# Reading a nanobody interface on a YCII-related protein

The target is a YCII-related domain-containing protein from an unclassified Asticcacaulis, and the sequence here may be just one domain of it. The site is a mostly helical surface bordered by a strand.

Target sequence: MFIVTLTYKVPNDEVDRYLEGHMAWLKDGYAKGLFLAAGRRVPRTGGMIFADGDRNEVETMLRADPFHVNGVSDYTISEVNITSTATGLEALKAKAEAAA

Starting nanobody (VHH): QVQLQESGGGLVMTGGSLRLSCAVSGRTLSNALIAWFRQAPGKEREFVSGMFWDLDYTYSADSVKDRFTISRDKTKNTVYLQMNSLKPEDTAVYYCAALVTKGFKPINKPENYNYWGQGTQVTVSS

This is the structural model for those sequences.
Amino acid sequence: MFIVTLTYKVPNDEVDRYLEGHMAWLKDGYAKGLFLAAGRRVPRTGGMIFADGDRNEVETMLRADPFHVNGVSDYTISEVNITSTATGLEALKAKAEAAA
Amino acid sequence: QVQLQESGGGLVMTGGSLRLSCAVSGRTLSNALIAWFRQAPGKEREFVSGMFWDLDYTYSADSVKDRFTISRDKTKNTVYLQMNSLKPEDTAVYYCAALVTKGFKPINKPENYNYWGQGTQVTVSS
Repeated sequence: MFIVTLTYKVPNDEVDRYLEGHMAWLKDGYAKGLFLAAGRRVPRTGGMIFADGDRNEVETMLRADPFHVNGVSDYTISEVNITSTATGLEALKAKAEAAA
Repeated sequence: QVQLQESGGGLVMTGGSLRLSCAVSGRTLSNALIAWFRQAPGKEREFVSGMFWDLDYTYSADSVKDRFTISRDKTKNTVYLQMNSLKPEDTAVYYCAALVTKGFKPINKPENYNYWGQGTQVTVSS
């Protein structure tokens, strides 16, 4: 599982110019099964994406983000092996346990 | 090592069409961005259009986005640039380039591209 932190490097009104394309890209990430969830950071300094899949596949999808292509955001990627969950969220552990 | 070979350049009249090809060989193209740049005499190389090898995302400069279409054929390891409604200002040497470096580099900067073809001349006459 990957936790992707987006940090805007332009003012929010410049970010907004690319938001429609970014949201369409995000929907495609959900449809491909690469993205599980996404949100805006508080305060509005960037975003966060929870991604699942092959690291190279996730990174390639991130490089296609209009926020990357247009120089809006920097990205950091943290890989997490989910080892415990609340009831009903056990699917977050599936890849690690399937490999074991 | 990625090797790139452009073809399909030539002389064409204003309003005409041309299709450029970029044959790609060598290492695998997974996670690569393949792009076309052009350079007119006395000018810097400028980004024209690009696409990811593994994704159906394309990007084009504003000056060409309604006239040029980038595509690829994975079975032939080839990227295409369909150029329609050509204008004299489209006259340039067109280069195919590949960005295979990890990280988040701007796609419109020639210095970020790892591999380059030798170029094919496109001349649009009045």

Numbering runs sequentially along each chain, not by an antibody scheme. None of these binders has been made or tested, and all structures and binding effects are predictions.

The binder starts with all three CDR loops on the target. CDR1 meets target T60, CDR2 spreads across W25, D28, T60, M61, R63, A64 and V69, and CDR3 reaches L62, R63, H68, V69, Y75 and I77. Each round mutates the working design, initially the starting nanobody, and is compared with it.

## Round 1: F to W at position 52, K to E at position 102

What do a larger CDR2 ring and a CDR3 charge reversal do?

They are predicted to impair binding severely. Binder F52 lies against target T60, R63 and A64, while binder K102 only grazes R63. The variant cannot be placed reliably, so its contacts are unknown. Tryptophan may crowd the helix, but the charge reversal could also be responsible.

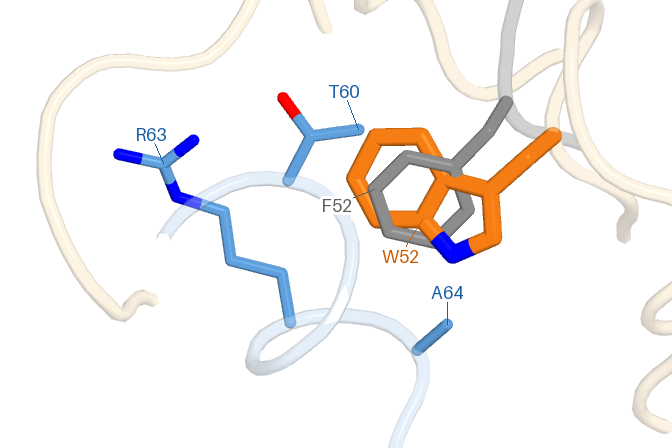
F to W at position 52 near target T60, R63 and A64, with the old side chain gray, the new one orange and target residues blue. Only one of the repeated predictions is pictured each time, with dashes for its possible hydrogen bonds; a bond that most other predictions lack is treated as absent in the text.

## Round 2: Y to F at position 57, K to F at position 105

How does phenylalanine fare at these CDR2 and CDR3 positions?

The pair is predicted to impair binding. Binder F57 keeps the tyrosine's contacts with target W25, M61 and A64, but without a hydroxyl it only touches D28 instead of hydrogen-bonding to it. Binder F105 retains the backbone hydrogen bond to target H68, and binder K102 gains a hydrogen bond to target N56. The lost D28 bond is a plausible cost, though neither mutation is isolated.

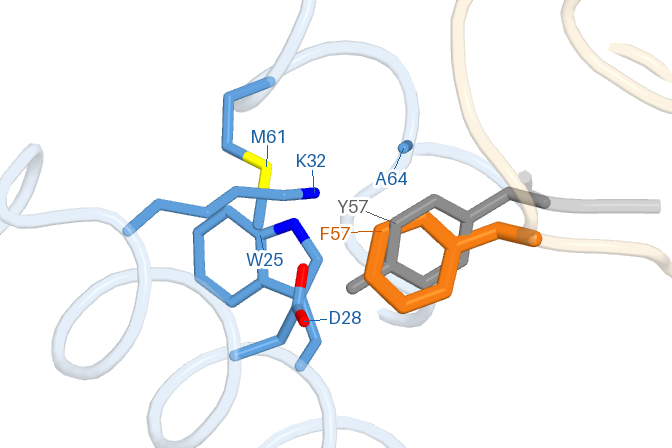
Y to F at position 57 beside target W25, D28, K32, M61 and A64.

## Round 3: G to N at position 103, I to L at position 107

What follows when CDR3 gains one side chain and reshapes another?

Predicted binding falls sharply, and no dependable complex emerges. Binder G103 hydrogen-bonds through its backbone to target R63, and binder I107 rests on target V69. Glycine may permit a turn or close approach that asparagine hinders, although leucine's different branching could matter too.

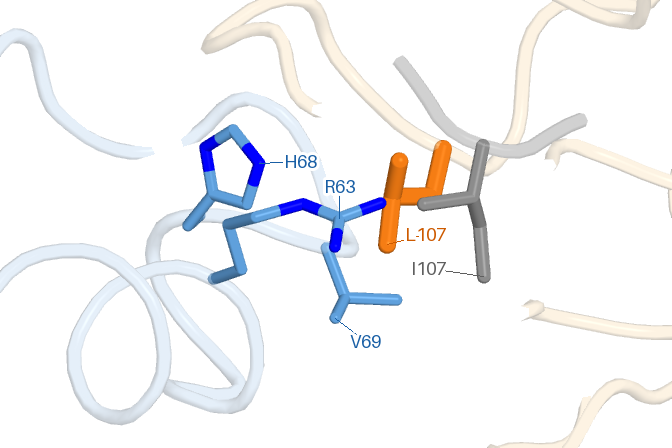
I to L at position 107 near target R63, H68 and V69.

## Round 4: L to I at position 55, F to L at position 104

What is the effect of these hydrophobic exchanges in CDR2 and CDR3?

They are predicted to impair binding greatly, leaving the binder's position uncertain. Binder L55 covers target T60 and M61, while binder F104 sits among target L62, R63, H68, Y75 and I77. Leucine lacks the broad, flat face of the ring, which suggests that hydrophobicity alone may not suffice.

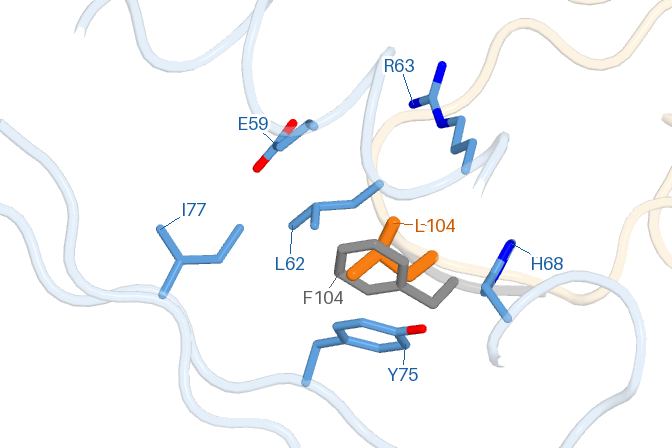
F to L at position 104 among target L62, R63, H68, Y75 and I77.

## Round 5: N to G at position 31, F to I at 52, Y to L at 59, G to P at 103

How does the binder respond to mutations in all three loops?

The expected result is a large loss of binding, with no credible placement. Glycine removes the side chain with which binder N31 hydrogen-bonds to target T60. The ring at 52 goes, as does binder Y59, which touches target A64 and V69 and hydrogen-bonds to the A64 backbone. Proline also constrains CDR3 where it meets R63.

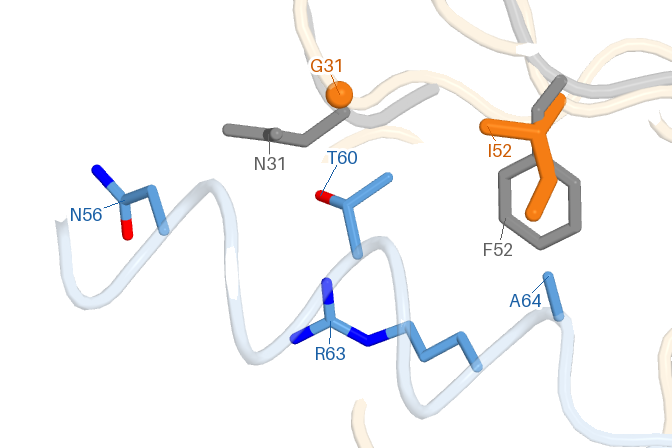
F to I at position 52 and N to G at 31, laid onto the earlier design's pose near target N56, T60, R63 and A64.

## Round 6: N to S at position 31, Y to L at 57, G to F at 103, F to S at 104

What if the CDR3 ring moves back one position while CDR1 and CDR2 also change?

Binding is predicted to suffer badly, and the arrangement is unresolved. A ring at binder 103 probably points elsewhere, leaving a small serine to face target L62 and Y75. Serine at 31 could still bond to target T60, but leucine at 57 cannot bond to D28.

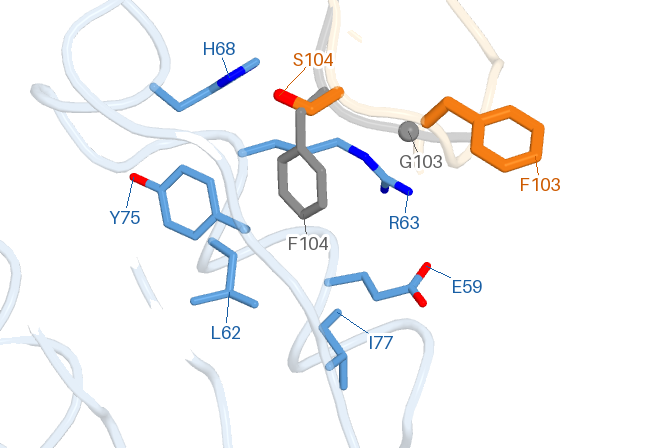
F to S at position 104 and G to F at 103, laid onto the earlier design's pose near target L62, R63, H68 and Y75.

## Round 7: N to H at position 31, F to M at 52, Y to F at 57, Y to L at 59

What comes of changing CDR1 along with three CDR2 aromatics?

The set is predicted to impair binding heavily and yields no trustworthy complex. The binder gives up the hydroxyls that reach target D28 and A64, trades the ring at 52 for a flexible chain, and alters its partner for T60. These costs cannot be separated.

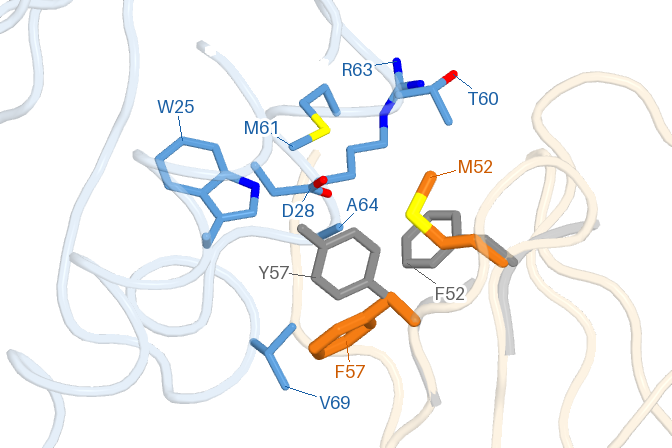
Y to F at position 57 and F to M at 52, laid onto the earlier design's pose near target W25, D28, T60, M61 and A64.

## Round 8: Y to A at position 57, F to P at position 104

What happens with compact residues at these CDR2 and CDR3 positions?

Modelled binding drops steeply, and the binder finds no convincing position. Alanine is probably too short to reach target W25 and D28, while proline restricts the backbone and offers little surface to target L62, Y75 and I77.

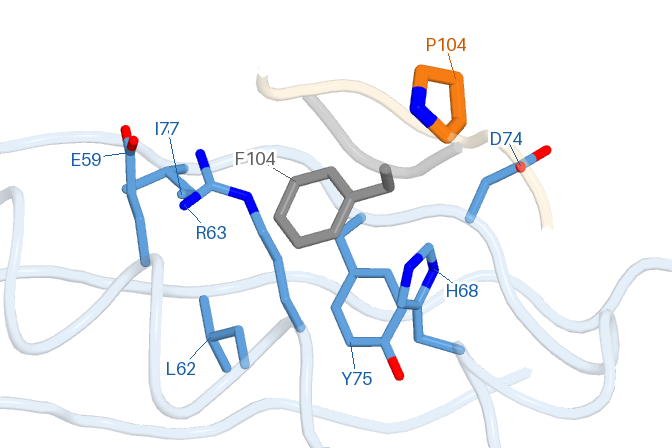
F to P at position 104, laid onto the earlier design's pose near target L62, R63, H68, Y75 and I77.

## Round 9: N to T at position 31, F to W at 52, G to N at 103, F to L at 104

How do three earlier mutations behave alongside a CDR1 threonine?

Together they are predicted to impair binding severely, again without a reliable structure. Threonine can still hydrogen-bond, but the other mutations all alter binder residues touching target R63. Disturbed packing around that arginine is one possible explanation.

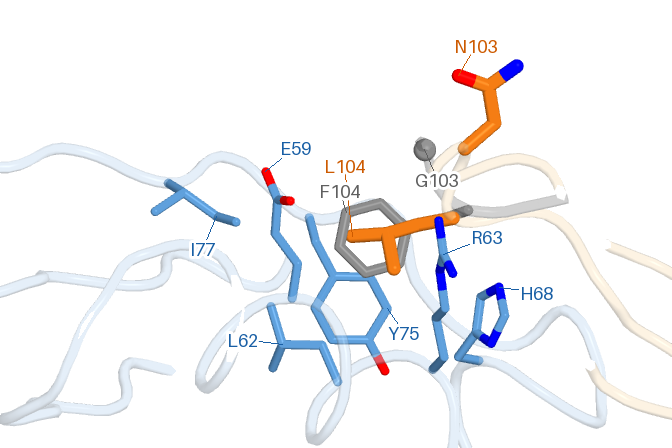
F to L at position 104 and G to N at 103 near target L62, R63, H68 and Y75.

## Round 10: F to I at position 104, I to V at position 107

What does trimming two hydrophobic CDR3 side chains do?

A major loss of binding is predicted, with the complex left undefined. Isoleucine may fill the space between target L62, H68 and Y75 poorly, and valine offers one carbon less to target V69.

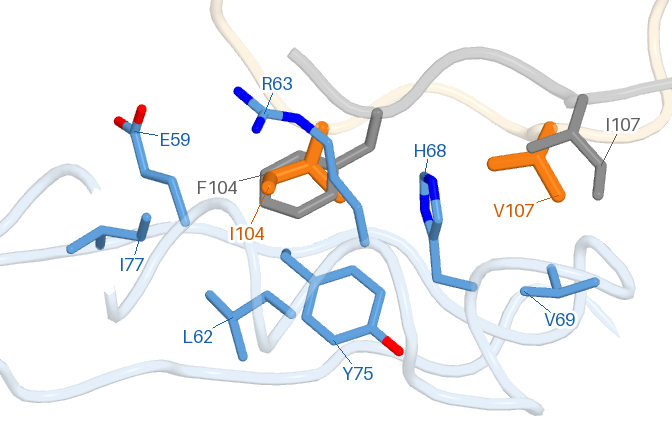
F to I at position 104 and I to V at 107 near target L62, H68, V69 and Y75.

## Round 11: L to I at position 33, Y to F at 59, T to S at 101, N to L at 108

How does this combination across the three loops fare?

It is predicted to improve binding, and all four mutations enter the working design. Binder F59 stays on target V69 but loses the tyrosine's contact and hydrogen bond with A64. Binder L108 brushes target V69 and N70, where asparagine had no steady contact. S101 gives up a faint touch on target R63, and position 33 makes no lasting contact either way. More nonpolar surroundings may suit V69, but the contacts do not clearly explain the gain.

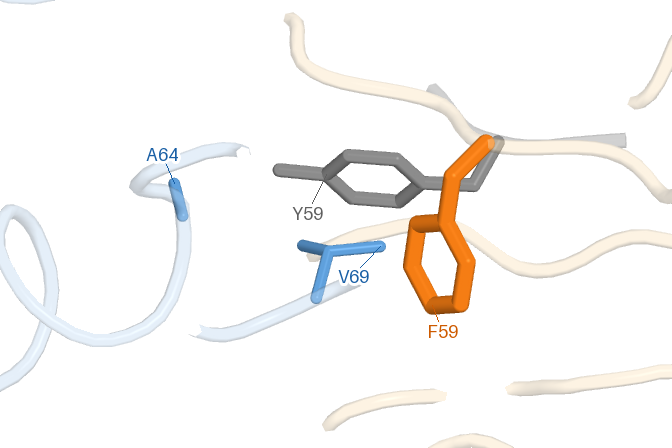
Y to F at position 59 beside target A64 and V69.

## Round 12: N to S at position 31, F to Y at position 104

What do a shorter CDR1 side chain and an added CDR3 hydroxyl bring?

They are predicted to impair binding greatly. Binder S31 keeps the hydrogen bond to target T60. Binder Y104 still meets target L62, R63, H68 and Y75 and gains a backbone hydrogen bond to H68, but loses I77. The hydroxyl may fit this partly nonpolar patch poorly, though serine could share the blame.

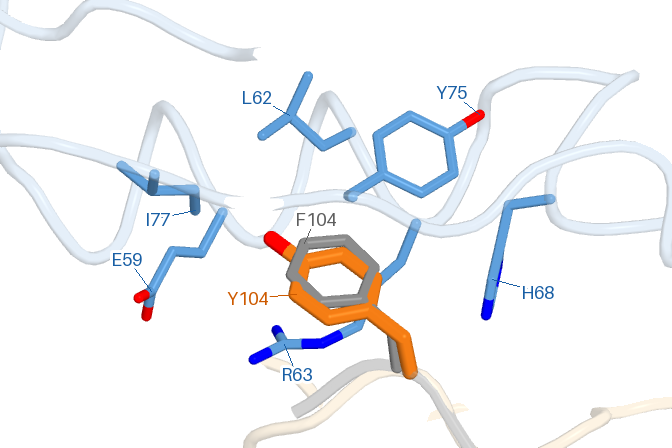
F to Y at position 104 among target L62, R63, H68, Y75 and I77.

## Round 13: G to Y at position 103, I to N at position 107

What results from a ring and an amide in CDR3?

Predicted binding is far weaker, and the variant has no dependable placement. Tyrosine adds bulk where the binder's backbone approaches target R63, and asparagine sets a polar group against nonpolar V69. Either could unseat the loop.

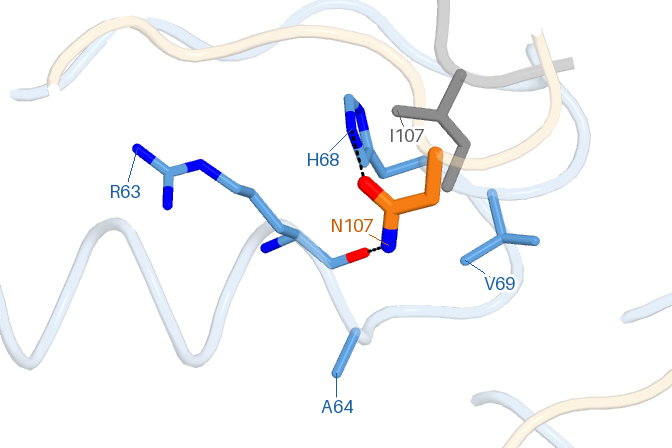
I to N at position 107 near target R63, A64, H68 and V69.

## Round 14: N to K at position 31, Y to I at 57, F to N at 104, K to L at 105

How does the interface respond to these mutations across the loops?

They are predicted to impair binding drastically, leaving no clear complex. The binder loses the rings facing target W25 and Y75, and lysine replaces the amide bonded to T60. Position 105 bonds to target H68 through its backbone, so leucine there may matter less.

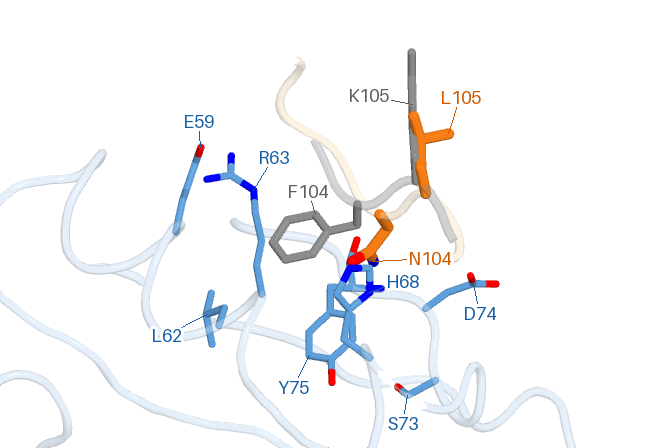
F to N at position 104 and K to L at 105, laid onto the earlier design's pose near target L62, R63, H68 and Y75.

## Round 15: N to F at position 31, N to D at position 114

What do a CDR1 ring and a CDR3 acid do?

The pair is predicted to improve binding, and both mutations join the working design. Binder F31 gives up the hydrogen bond to target T60 but lies across N56, E57 and T60. Position 114 has no stable target contact before or after. Broader coverage of the helix is the likelier cause, since a ring can rest on the carbon portions of polar side chains, but D114 may help indirectly.

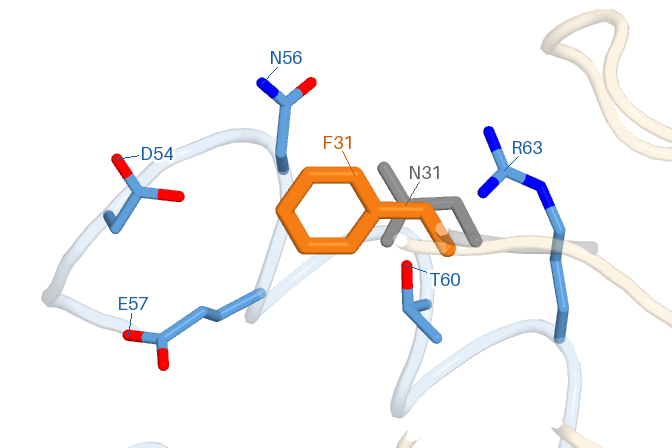
N to F at position 31 near target D54, N56, E57, T60 and R63.

## Round 16: F to D at position 52, Y to T at position 57

What happens when two CDR2 rings become small polar residues?

Binding is expected to weaken markedly, and the binder cannot be positioned with confidence. Binder F52 now rests on target R63 and A64. Aspartate could in principle pair with the arginine, but it removes nonpolar surface, and threonine probably cannot span target W25, D28 and M61.

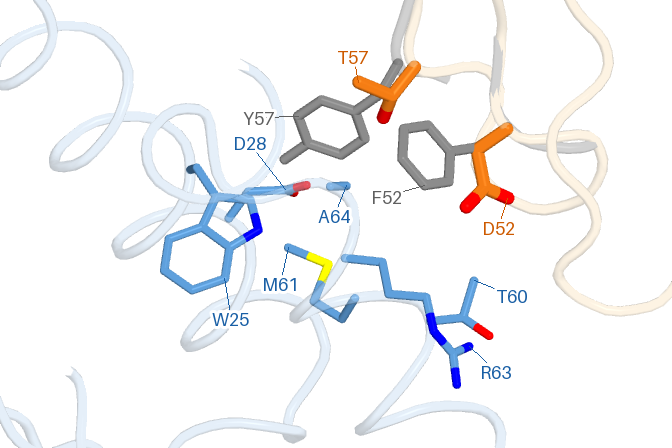
Y to T at position 57 and F to D at 52, laid onto the earlier design's pose near target W25, D28, M61, R63 and A64.

## Round 17: F to N at position 31, Y to I at position 57

What follows from restoring the CDR1 asparagine and placing isoleucine in CDR2?

This is predicted to impair binding substantially. Binder N31 regains its hydrogen bond to target T60 but loses the ring's contacts with N56 and E57. Binder I57 retains only target A64, losing W25, M61 and the D28 bond. Both losses plausibly contribute.

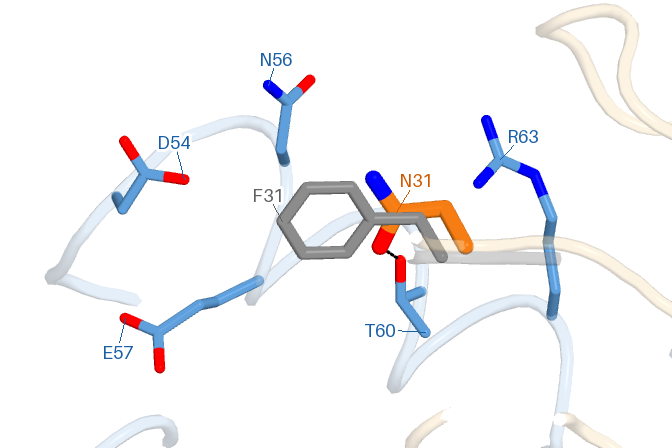
F to N at position 31 near target N56, E57 and T60.

## Round 18: Y to A at position 57, I to V at position 107

How do shorter side chains fare at these CDR2 and CDR3 positions?

They bring a large predicted loss of binding. Binder A57 makes no sustained contact where tyrosine reached target W25, D28, M61 and A64. Binder I107 by now touches both target H68 and V69, whereas valine keeps only V69. Both replacements appear too short.

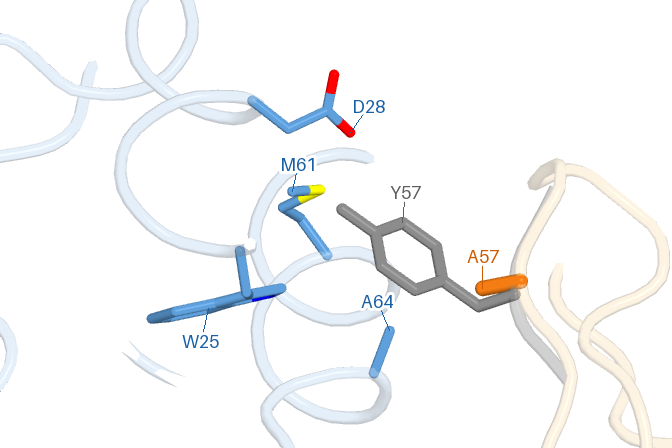
Y to A at position 57 near target W25, D28, M61 and A64.

## What the predictions favor

The best design is the working design from round 15, with a confidently modelled interface and far better predicted binding than the start. It carries N to F at position 31, L to I at 33, Y to F at 59, T to S at 101, N to L at 108 and N to D at 114.

Final sequence: QVQLQESGGGLVMTGGSLRLSCAVSGRTLSFAIIAWFRQAPGKEREFVSGMFWDLDYTFSADSVKDRFTISRDKTKNTVYLQMNSLKPEDTAVYYCAALVSKGFKPILKPENYDYWGQGTQVTVSS

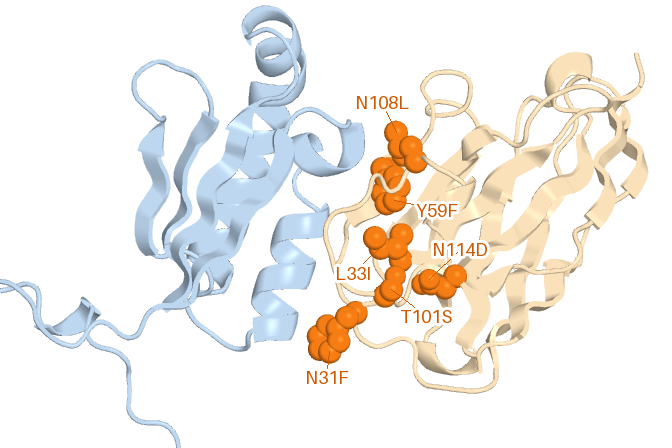
The whole final complex, with the target pale blue, the binder pale orange and side chains that differ from the start as orange spheres.

Every round combines mutations, so preferences at single positions are inferences. The predictions favor two aromatic anchors on the binder: tyrosine at 57, covering target W25, M61 and A64 while hydrogen-bonding to D28, and phenylalanine at 104, set among target L62, R63, H68, Y75 and I77. Every variant that replaces either fares worse.

Along the helix between them, the favored binder residues are F31 over target N56, E57 and T60, F52 against R63 and A64, and L55 on T60 and M61. Target V69 suits nonpolar partners, here binder F59 and I107. Binder G103 supplies a backbone hydrogen bond to target R63, and binder K102 bonds to N56.

The predictions argue against shrinking the anchors, replacing F52, adding a side chain at 103, or making 107 shorter or polar. They do not require every hydrogen bond to survive: the original ones at 31 and 59 both give way in designs predicted to bind better.